# Sequential Substitutions in a Minibinder Against a DUF2203 Family Protein from Actinomycetota

The target was a DUF2203 family protein from Actinomycetota.

Target sequence: MRYWTLDEATAALPHVREAVGRIRELVEAMQSSAEPNHAQPSGNGQVPGTRSERSAELETLVGELTDQGIVVRDPARGLIDFPAQSPSGREYLLCWLDGEDAIDWWHWPDAGFAGRTPLTSPPE

Starting binder sequence: RRRLRRRLRRLRQLLENIREAYAGFLSDEEIAEFFASFPEDGTDDDFDEFLVEALRIMRDFYEKYVQ

Computed backbone of the complex, before any changes:
Amino acid sequence: MRYWTLDEATAALPHVREAVGRIRELVEAMQSSAEPNHAQPSGNGQVPGTRSERSAELETLVGELTDQGIVVRDPARGLIDFPAQSPSGREYLLCWLDGEDAIDWWHWPDAGFAGRTPLTSPPE
Amino acid sequence: RRRLRRRLRRLRQLLENIREAYAGFLSDEEIAEFFASFPEDGTDDDFDEFLVEALRIMRDFYEKYVQ
């Protein structure tokens, strides 16, 4: 519903990085909860509510991004799309993967991550 | 319960978003089969385990098929 410009997405990126970083930590913690050699910042890692607390926080963070119109494509690796509109009015996605310094890629909805194109060749 | 149905719907949307990003990820049928396995009278604890399983499916896919 909401479309992003490159400038708007770039301005949001520091907030998105922070949220994505925490999402990745939660995903890792949830996948390693049965492995005792992973430390967790809780008073008791064996308490059943600890997994429930992580689940709730993960859902909150993903929901906050989604409520802003940001698409979470891969919460484990931090792949994010920002819906945008080309000069001709076609929908495309500004694409960012955690670890990338800026939003430098886009793709059509049906092209997916593998079909990313550099923004130096912008959508029409 | 209404909250639990919302959580399941959001998780399903997340898996569908992953499929749109990665062509080889779970099909519509595989996603439907995954959610059909959630018990009708499931609890929040059942959902938490279900979420962990979904996250494992995502990780296994990425480690094998996405570099």

The structures and the effects reported here were all computed, the latter by scoring the predicted binding interface, and nothing was measured.

1. The binder was changed by two substitutions in helix 1, glutamate 16 to leucine and arginine 19 to proline. What followed for predicted binding was impairment, and the starting sequence remained the parent sequence. Neither residue had a steady target contact before or after the change. Nearby, however, the backbone hydrogen bond between the binder's Ala21 and the target's Phe113 was lost, while the binder's Asp48 gained one to the target's Ser52. Proline fits poorly within a helix and may have disturbed this end of helix 1, although the two substitutions were not separated.

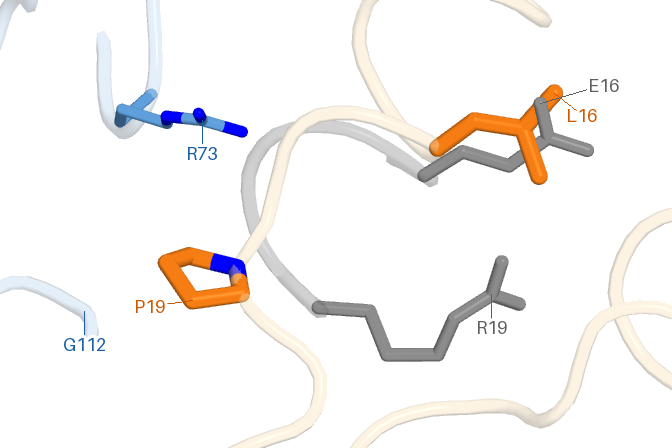
Arginine 19 to proline and glutamate 16 to leucine, near the target's Arg73 and Gly112, with the old side chains in gray, the new ones in orange and the target's residues in blue. The close-ups each come from a single predicted structure, whose polar contacts are dashed; only those that persist from model to model count as bonds in the text.

2. It was the glutamate 53 to arginine mutant, altered in helix 3, whose binding was assessed next, and that binding was predicted to be stronger than that of the parent sequence. The substitution was carried forward. Residue 53 itself touched nothing steadily on the target in either form. Elsewhere, Asp48 came to pack against the target's Ser55 and the side chain of Arg59 formed a hydrogen bond to the backbone of the target's Gln31, while Tyr22 lost its packing on the target's Leu79. The contacts of residue 53 do not explain the gain.

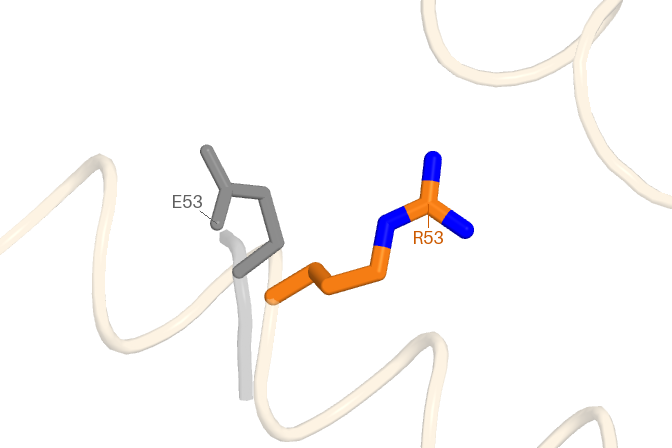
Glutamate 53 to arginine; no target residue is close enough to be drawn.

3. What the substitution of tyrosine 62 to phenylalanine did, in the prediction, was leave binding about as it was, and it was not carried forward. Tyr62, in helix 3, had formed a hydrogen bond to the target's Asp74 and packed against Asp74 and Ala76. Phe62 kept only the packing on Asp74, since phenylalanine has no hydroxyl group. Asp48 also came close to the target's Glu59, which bears the same charge. The retained aromatic ring may have been enough to hold the predicted affinity level.

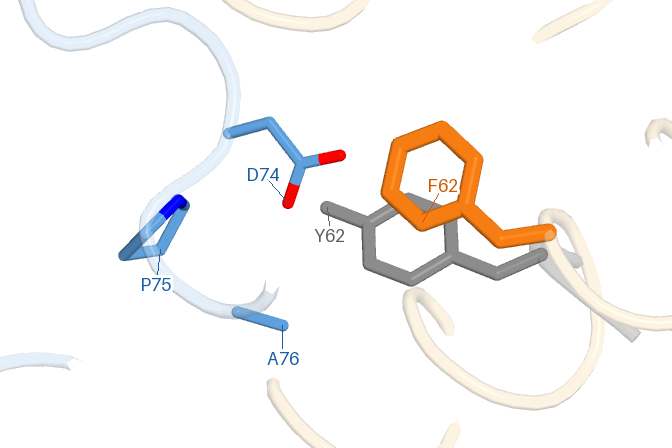
Tyrosine 62 to phenylalanine, with the target's Asp74, Pro75 and Ala76.

4. For the mutant combining phenylalanine 47 to valine with leucine 51 to asparagine, both in helix 3, predicted affinity for the target rose relative to the parent sequence. Both substitutions were carried forward. Residue 47 made only marginal contact throughout, first with the target's Ser55 and then with its Glu59. Leu51 had packed against the target's Met30 and Ser55, whereas Asn51 formed hydrogen bonds to Ser55 and Glu59. Met58 also gained packing on the target's Ala76. A polar amide plausibly suits the polar pair Ser55 and Glu59, but the gain cannot be assigned to either substitution alone.

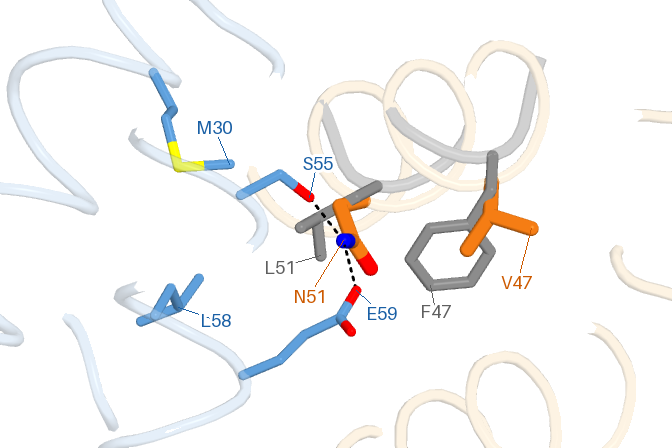
Leucine 51 to asparagine and phenylalanine 47 to valine, with the target's Met30, Ser55, Leu58 and Glu59.

5. The binder was changed by the substitution of arginine 59 to serine in helix 3. What followed for predicted binding was severe impairment, and the parent sequence was retained. Arg59 had packed against the target's Gln31 and formed a side-chain hydrogen bond to its backbone. The mutant could not be placed on the target with confidence, so no replacement contacts can be described. Serine is much shorter than arginine and uncharged, and it was probably unable to replace what the longer side chain had supplied.

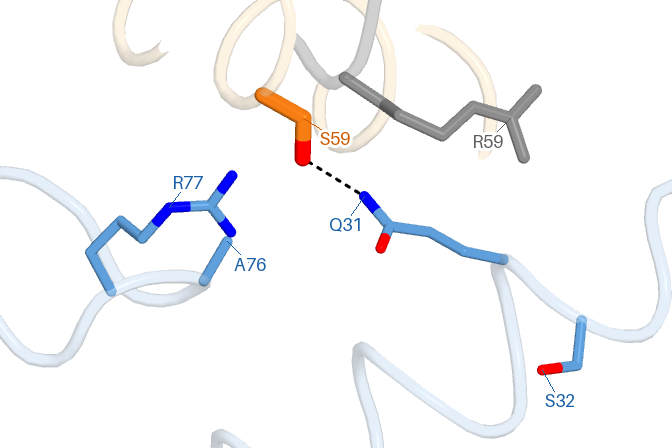
Arginine 59 to serine, with the target's Gln31, Ser32, Ala76 and Arg77.

6. It was the arginine 10 to lysine mutant, altered in helix 1, whose binding was assessed next, and that binding was predicted to be about on par with that of the parent sequence, which stayed in place. Arg10 had made only slight contact with the target's Glu59, Gly63 and Asp67, and Lys10 made no steady contact at all. Because the positive charge was preserved and little contact existed to be lost, a small effect is unsurprising.

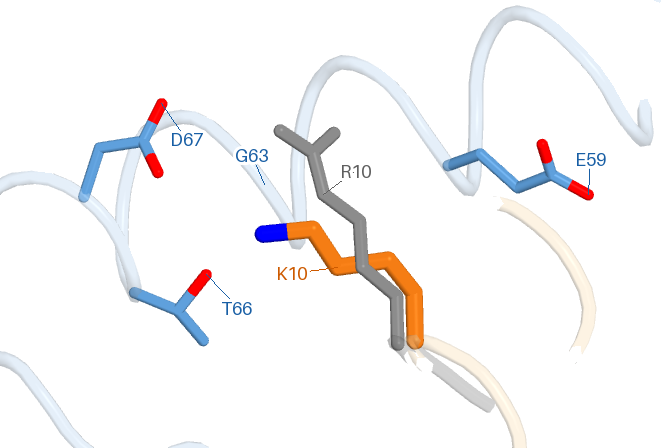
Arginine 10 to lysine, with the target's Glu59, Gly63, Thr66 and Asp67.

7. What the substitution of isoleucine 18 to glutamate did, in the prediction, was reduce binding greatly, and it was not carried forward. Ile18, in helix 1, had packed against the target's Pro75. Glu18 instead packed against the target's Arg73 and formed a salt bridge with it, while Met58 lost its packing on Ala76. The new charge pair evidently did not compensate in the prediction. The likely reason is the loss of a hydrophobic side chain from this position.

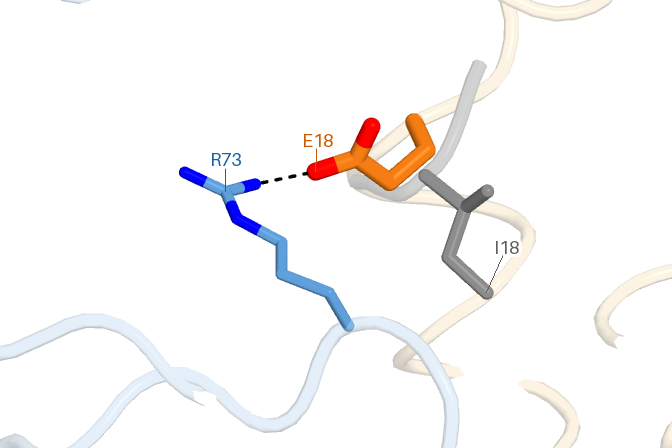
Isoleucine 18 to glutamate, with the parent binder laid onto the mutant's pose and the target's Arg73 drawn.

8. For the valine 52 to alanine mutant, altered in helix 3, predicted affinity for the target fell steeply relative to the parent sequence, which was kept. Val52 had packed against the target's Met30 and Arg51, whereas Ala52 made only marginal contact with Ala34. Losses also appeared elsewhere: the packing of Leu55 on Gln31, the side-chain hydrogen bond from Arg56 to the backbone of Gln31, and the packing of Met58 on Ala76. Asp48 gained a hydrogen bond to the target's Ser52. Alanine was probably too small to fill the space that valine had occupied.

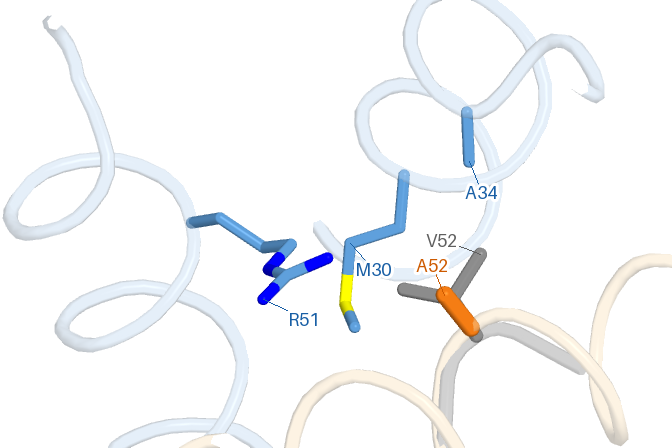
Valine 52 to alanine, with the target's Met30, Ala34 and Arg51.

9. The binder was changed by the substitution of glutamate 49 to proline in helix 3. What followed for predicted binding was severe impairment, and the parent sequence was unchanged. Glu49 had formed a salt bridge with the target's Arg51. The mutant yielded no reliable placement from which new contacts could be read. Proline removes the charge and also tends to disrupt a helix, and the second effect may have been the more damaging.

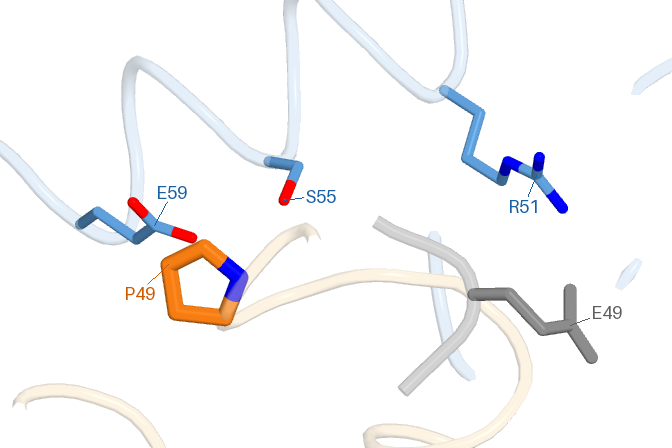
Glutamate 49 to proline, with the mutant laid onto the parent's pose and the target's Arg51, Ser55 and Glu59 drawn.

10. It was the mutant combining tyrosine 22 to methionine with leucine 55 to arginine whose binding was assessed next, and that binding was predicted to be far weaker than that of the parent sequence. Neither substitution was carried forward. Tyr22, in a loop, had formed a hydrogen bond to the target's Asp74 and packed against it. Leu55, in helix 3, had packed against the target's Val27, Met30 and Gln31, with its backbone hydrogen-bonded to Gln31. The prediction gave no trustworthy pose for the mutant. A charged arginine probably suits the hydrophobic Val27 and Met30 poorly, but the two effects cannot be separated.

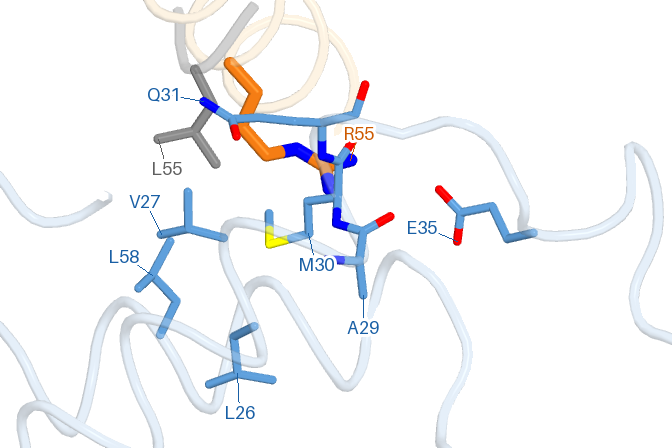
Leucine 55 to arginine, with the mutant laid onto the parent's pose and target residues including Val27, Met30, Gln31 and Leu58 drawn.

11. What the substitution of isoleucine 18 to phenylalanine did, in the prediction, was boost binding, and it was carried forward. In helix 1, Ile18 had packed against the target's Pro75, whereas Phe18 packed against Asp74. The neighboring Asn17 gained packing on the target's Arg73, while Met58 lost its packing on Ala76. The larger aromatic side chain may have offered more surface here while keeping the position hydrophobic.

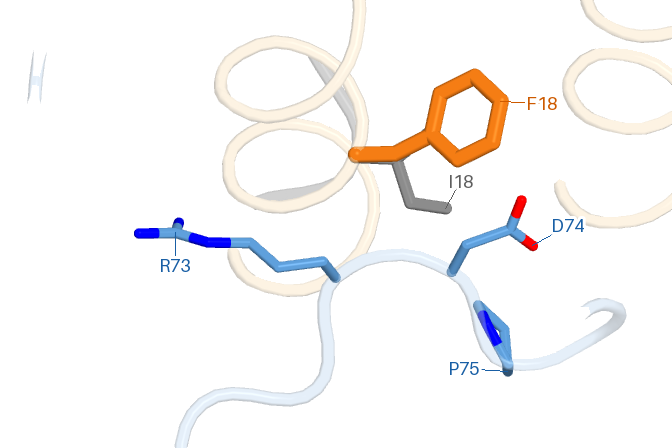
Isoleucine 18 to phenylalanine, with the target's Arg73, Asp74 and Pro75.

12. For the methionine 58 to phenylalanine mutant, altered in helix 3, predicted affinity for the target stayed about level with that of the parent sequence, which was retained. Met58 had made only marginal contact with the target's Pro75, and Phe58 packed against it more fully. The additional contact brought no clear predicted benefit. One hydrophobic side chain had replaced another, which may be why so little changed.

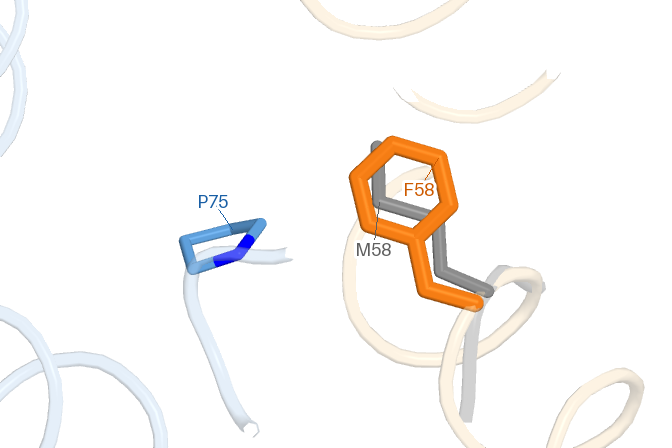
Methionine 58 to phenylalanine, with the target's Pro75.

13. The binder was changed by the substitution of glutamate 49 to isoleucine in helix 3. What followed for predicted binding was essentially no net effect, and the substitution was not carried forward. The salt bridge between Glu49 and the target's Arg51 was replaced by packing of Ile49 on the same arginine. This packing may have compensated for the lost charge pair. The result also suggests that loss of charge alone does not account for the severe effect of proline at this position.

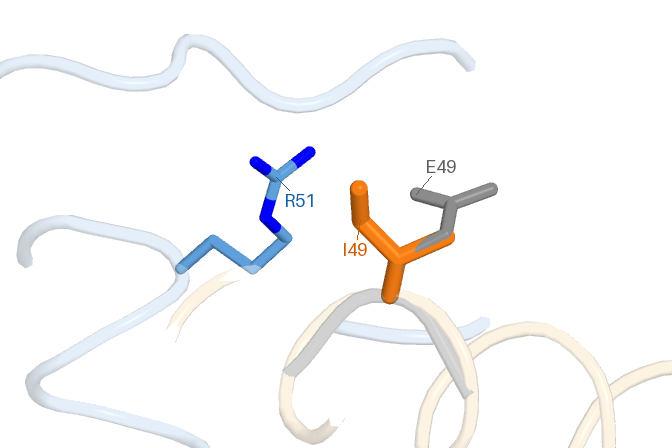
Glutamate 49 to isoleucine, with the target's Arg51.

14. It was the alanine 21 to proline mutant, altered near the end of helix 1, whose binding was assessed next, and that binding was predicted to be about on par with that of the parent sequence, which stayed in place. Ala21 had packed against the target's Arg73 and shared a backbone hydrogen bond with Phe113. Pro21 lost that bond but packed against both Arg73 and Leu79. Glu20 gained packing on Arg73 and Gly112, though it also approached the like-charged Asp81, and Tyr22 lost its packing on Phe113. The added packing may have offset the losses.

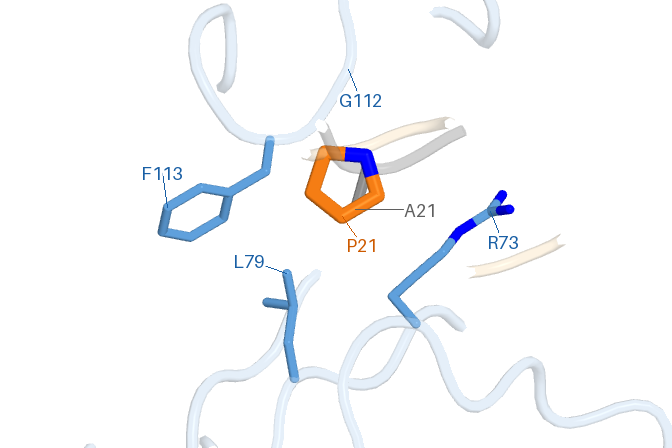
Alanine 21 to proline, with the target's Arg73, Leu79, Gly112 and Phe113.

15. What the substitution of arginine 56 to asparagine did, in the prediction, was leave binding roughly unchanged, and it was not carried forward. Arg56, in helix 3, had packed against the target's Gln31, and its side chain had formed hydrogen bonds to the backbones of Gln31 and Ser33. Asn56 kept a hydrogen bond to Gln31 only. Arg59 lost its hydrogen bond to the Gln31 backbone, while Tyr22 gained packing on Leu79. A shorter polar side chain apparently sufficed at position 56.

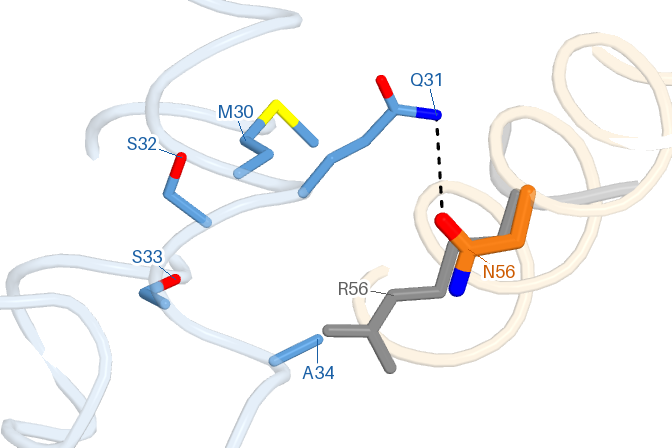
Arginine 56 to asparagine, with the target's Met30, Gln31, Ser32, Ser33 and Ala34.

16. For the mutant combining asparagine 51 to leucine with alanine 54 to glycine, both in helix 3, predicted affinity for the target stayed about level with that of the parent sequence, which was kept. Asn51 had formed hydrogen bonds to the target's Ser55 and Glu59, whereas Leu51 packed against Met30, Ser55, Leu58 and Glu59. Residue 54 had no steady target contact in either form. Asp48 lost its packing on Ser55 and its close approach to the like-charged Glu59. Hydrophobic packing may have substituted for the hydrogen bonds, although the paired change leaves this uncertain.

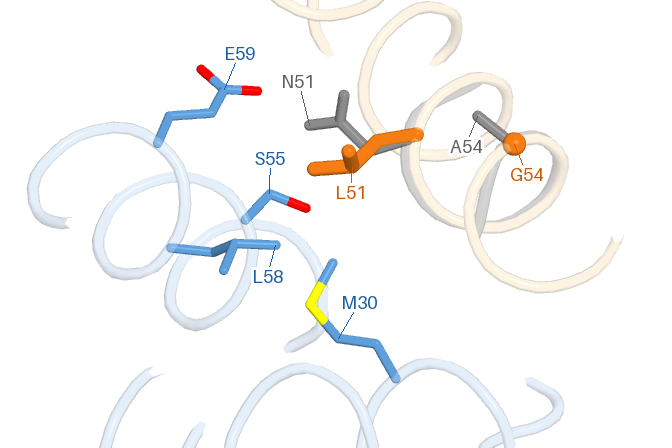
Asparagine 51 to leucine and alanine 54 to glycine, with the target's Met30, Ser55, Leu58 and Glu59.

17. The binder was changed by two substitutions, tyrosine 22 to phenylalanine in the loop and aspartate 48 to serine in helix 3. What followed for predicted binding was severe impairment, and neither was carried forward. Tyr22 had formed a hydrogen bond to the target's Asp74 and packed against Asp74 and Phe113. Asp48 had packed against Ser52 and Ser55 and hydrogen-bonded to Ser55, despite lying near the like-charged Glu59. Both new side chains lacked steady contacts, the binder shifted on the target, and the contacts of Leu55, Arg56 and Arg59 with Gln31 were reduced. The loss of polar groups at both positions may have contributed, but their shares are unknown.

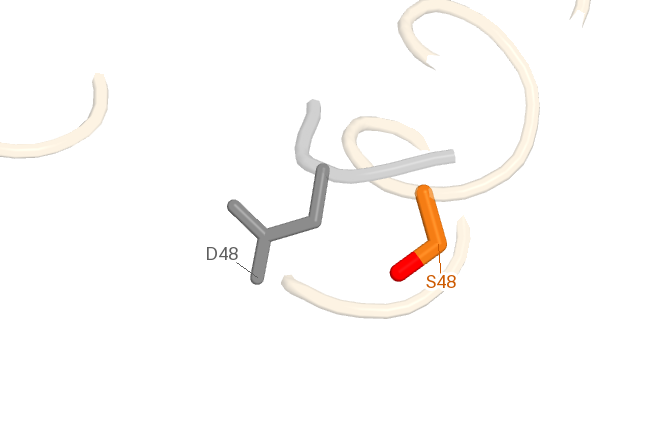
Aspartate 48 to serine, with the parent binder laid onto the mutant's pose; no target residue is close enough to be drawn.

18. It was the mutant combining arginine 7 to tyrosine with alanine 21 to histidine, both in helix 1, whose binding was assessed next, and that binding was predicted to be weaker than that of the parent sequence, which was retained. Arg7 had packed against the target's Glu59 and formed a salt bridge with it. Tyr7 packed against Ala56 and Glu59, while the binder's Arg6 took over the salt bridge. His21 packed against Arg73, Leu79, Gly112 and Phe113 but lost the backbone hydrogen bond to Phe113. Asn17, Tyr22 and Asp48 each lost some packing. With gains and losses so mixed, the contacts do not clearly explain the decline.

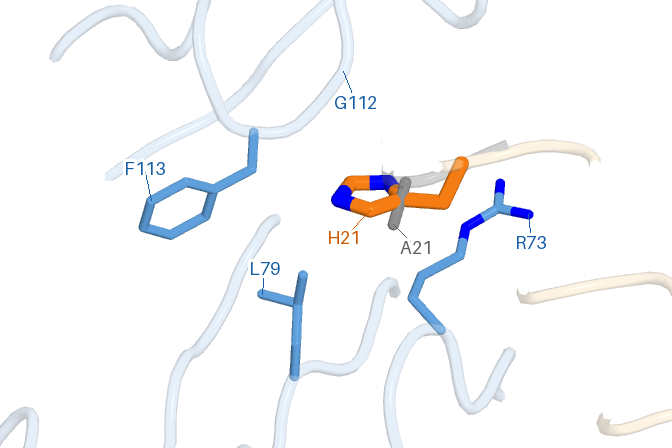
Alanine 21 to histidine, with the target's Arg73, Leu79, Gly112 and Phe113.

19. What the substitution of glutamine 13 to tyrosine did, in the prediction, was leave binding about as it was, and it was not carried forward. Gln13, in helix 1, had made only marginal contact with the target's Thr66, and Tyr13 packed against it. Phe18 also gained a backbone hydrogen bond with the target's Arg73. The larger aromatic side chain found more contact, but this was probably too peripheral to matter much.

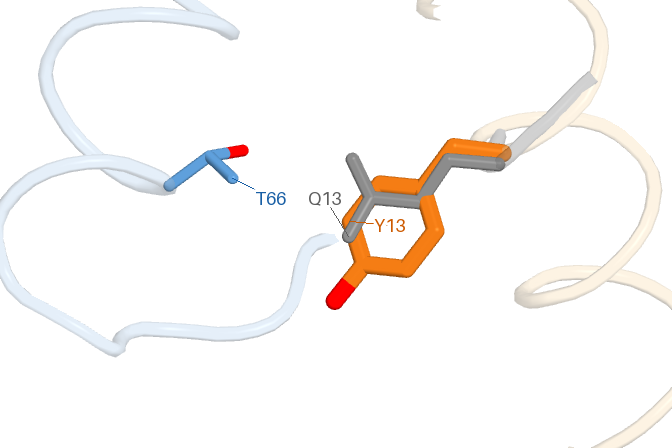
Glutamine 13 to tyrosine, with the target's Thr66.

The best predicted design was therefore the phenylalanine 18 mutant, which also carried arginine 53, valine 47 and asparagine 51. Its predicted binding was far stronger than that of the starting sequence.

Final binder sequence: RRRLRRRLRRLRQLLENFREAYAGFLSDEEIAEFFASFPEDGTDDDVDEFNVRALRIMRDFYEKYVQ

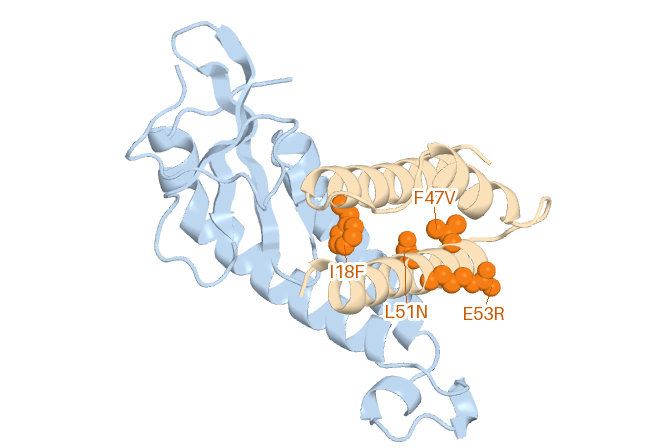
The whole final complex, with the target in pale blue, the binder in pale orange and the side chains that differ from the start as orange spheres.

Taken together, the predictions favor a binder that presents two helices with distinct chemistry. In helix 1, position 18 should carry a hydrophobic side chain, preferably aromatic, near the target's Asp74 and Pro75; glutamate is to be avoided there, even though it can pair with Arg73. Positively charged residues suit the acidic Glu59 and Asp67, with lysine tolerated at position 10. In the loop, Tyr22 appears valuable for its contacts with Asp74 and Phe113, but both of its replacements were tested alongside other changes.

In helix 3, valine is favored over the smaller alanine at position 52, against Met30 and Arg51. Leu55 offers a hydrophobic match to Val27 and Met30, and a charge there is probably unwelcome, though that too was tested only in a pair. Arg59 should not be shortened to serine, whereas position 56 tolerates asparagine beside Gln31. Position 49 accepts either glutamate or isoleucine against Arg51, but not proline. Asp48 may matter for its contacts with Ser52 and Ser55, while position 51 appears to accept either polar or hydrophobic contact. Finally, arginine is favored over glutamate at position 53, for reasons the contacts do not reveal.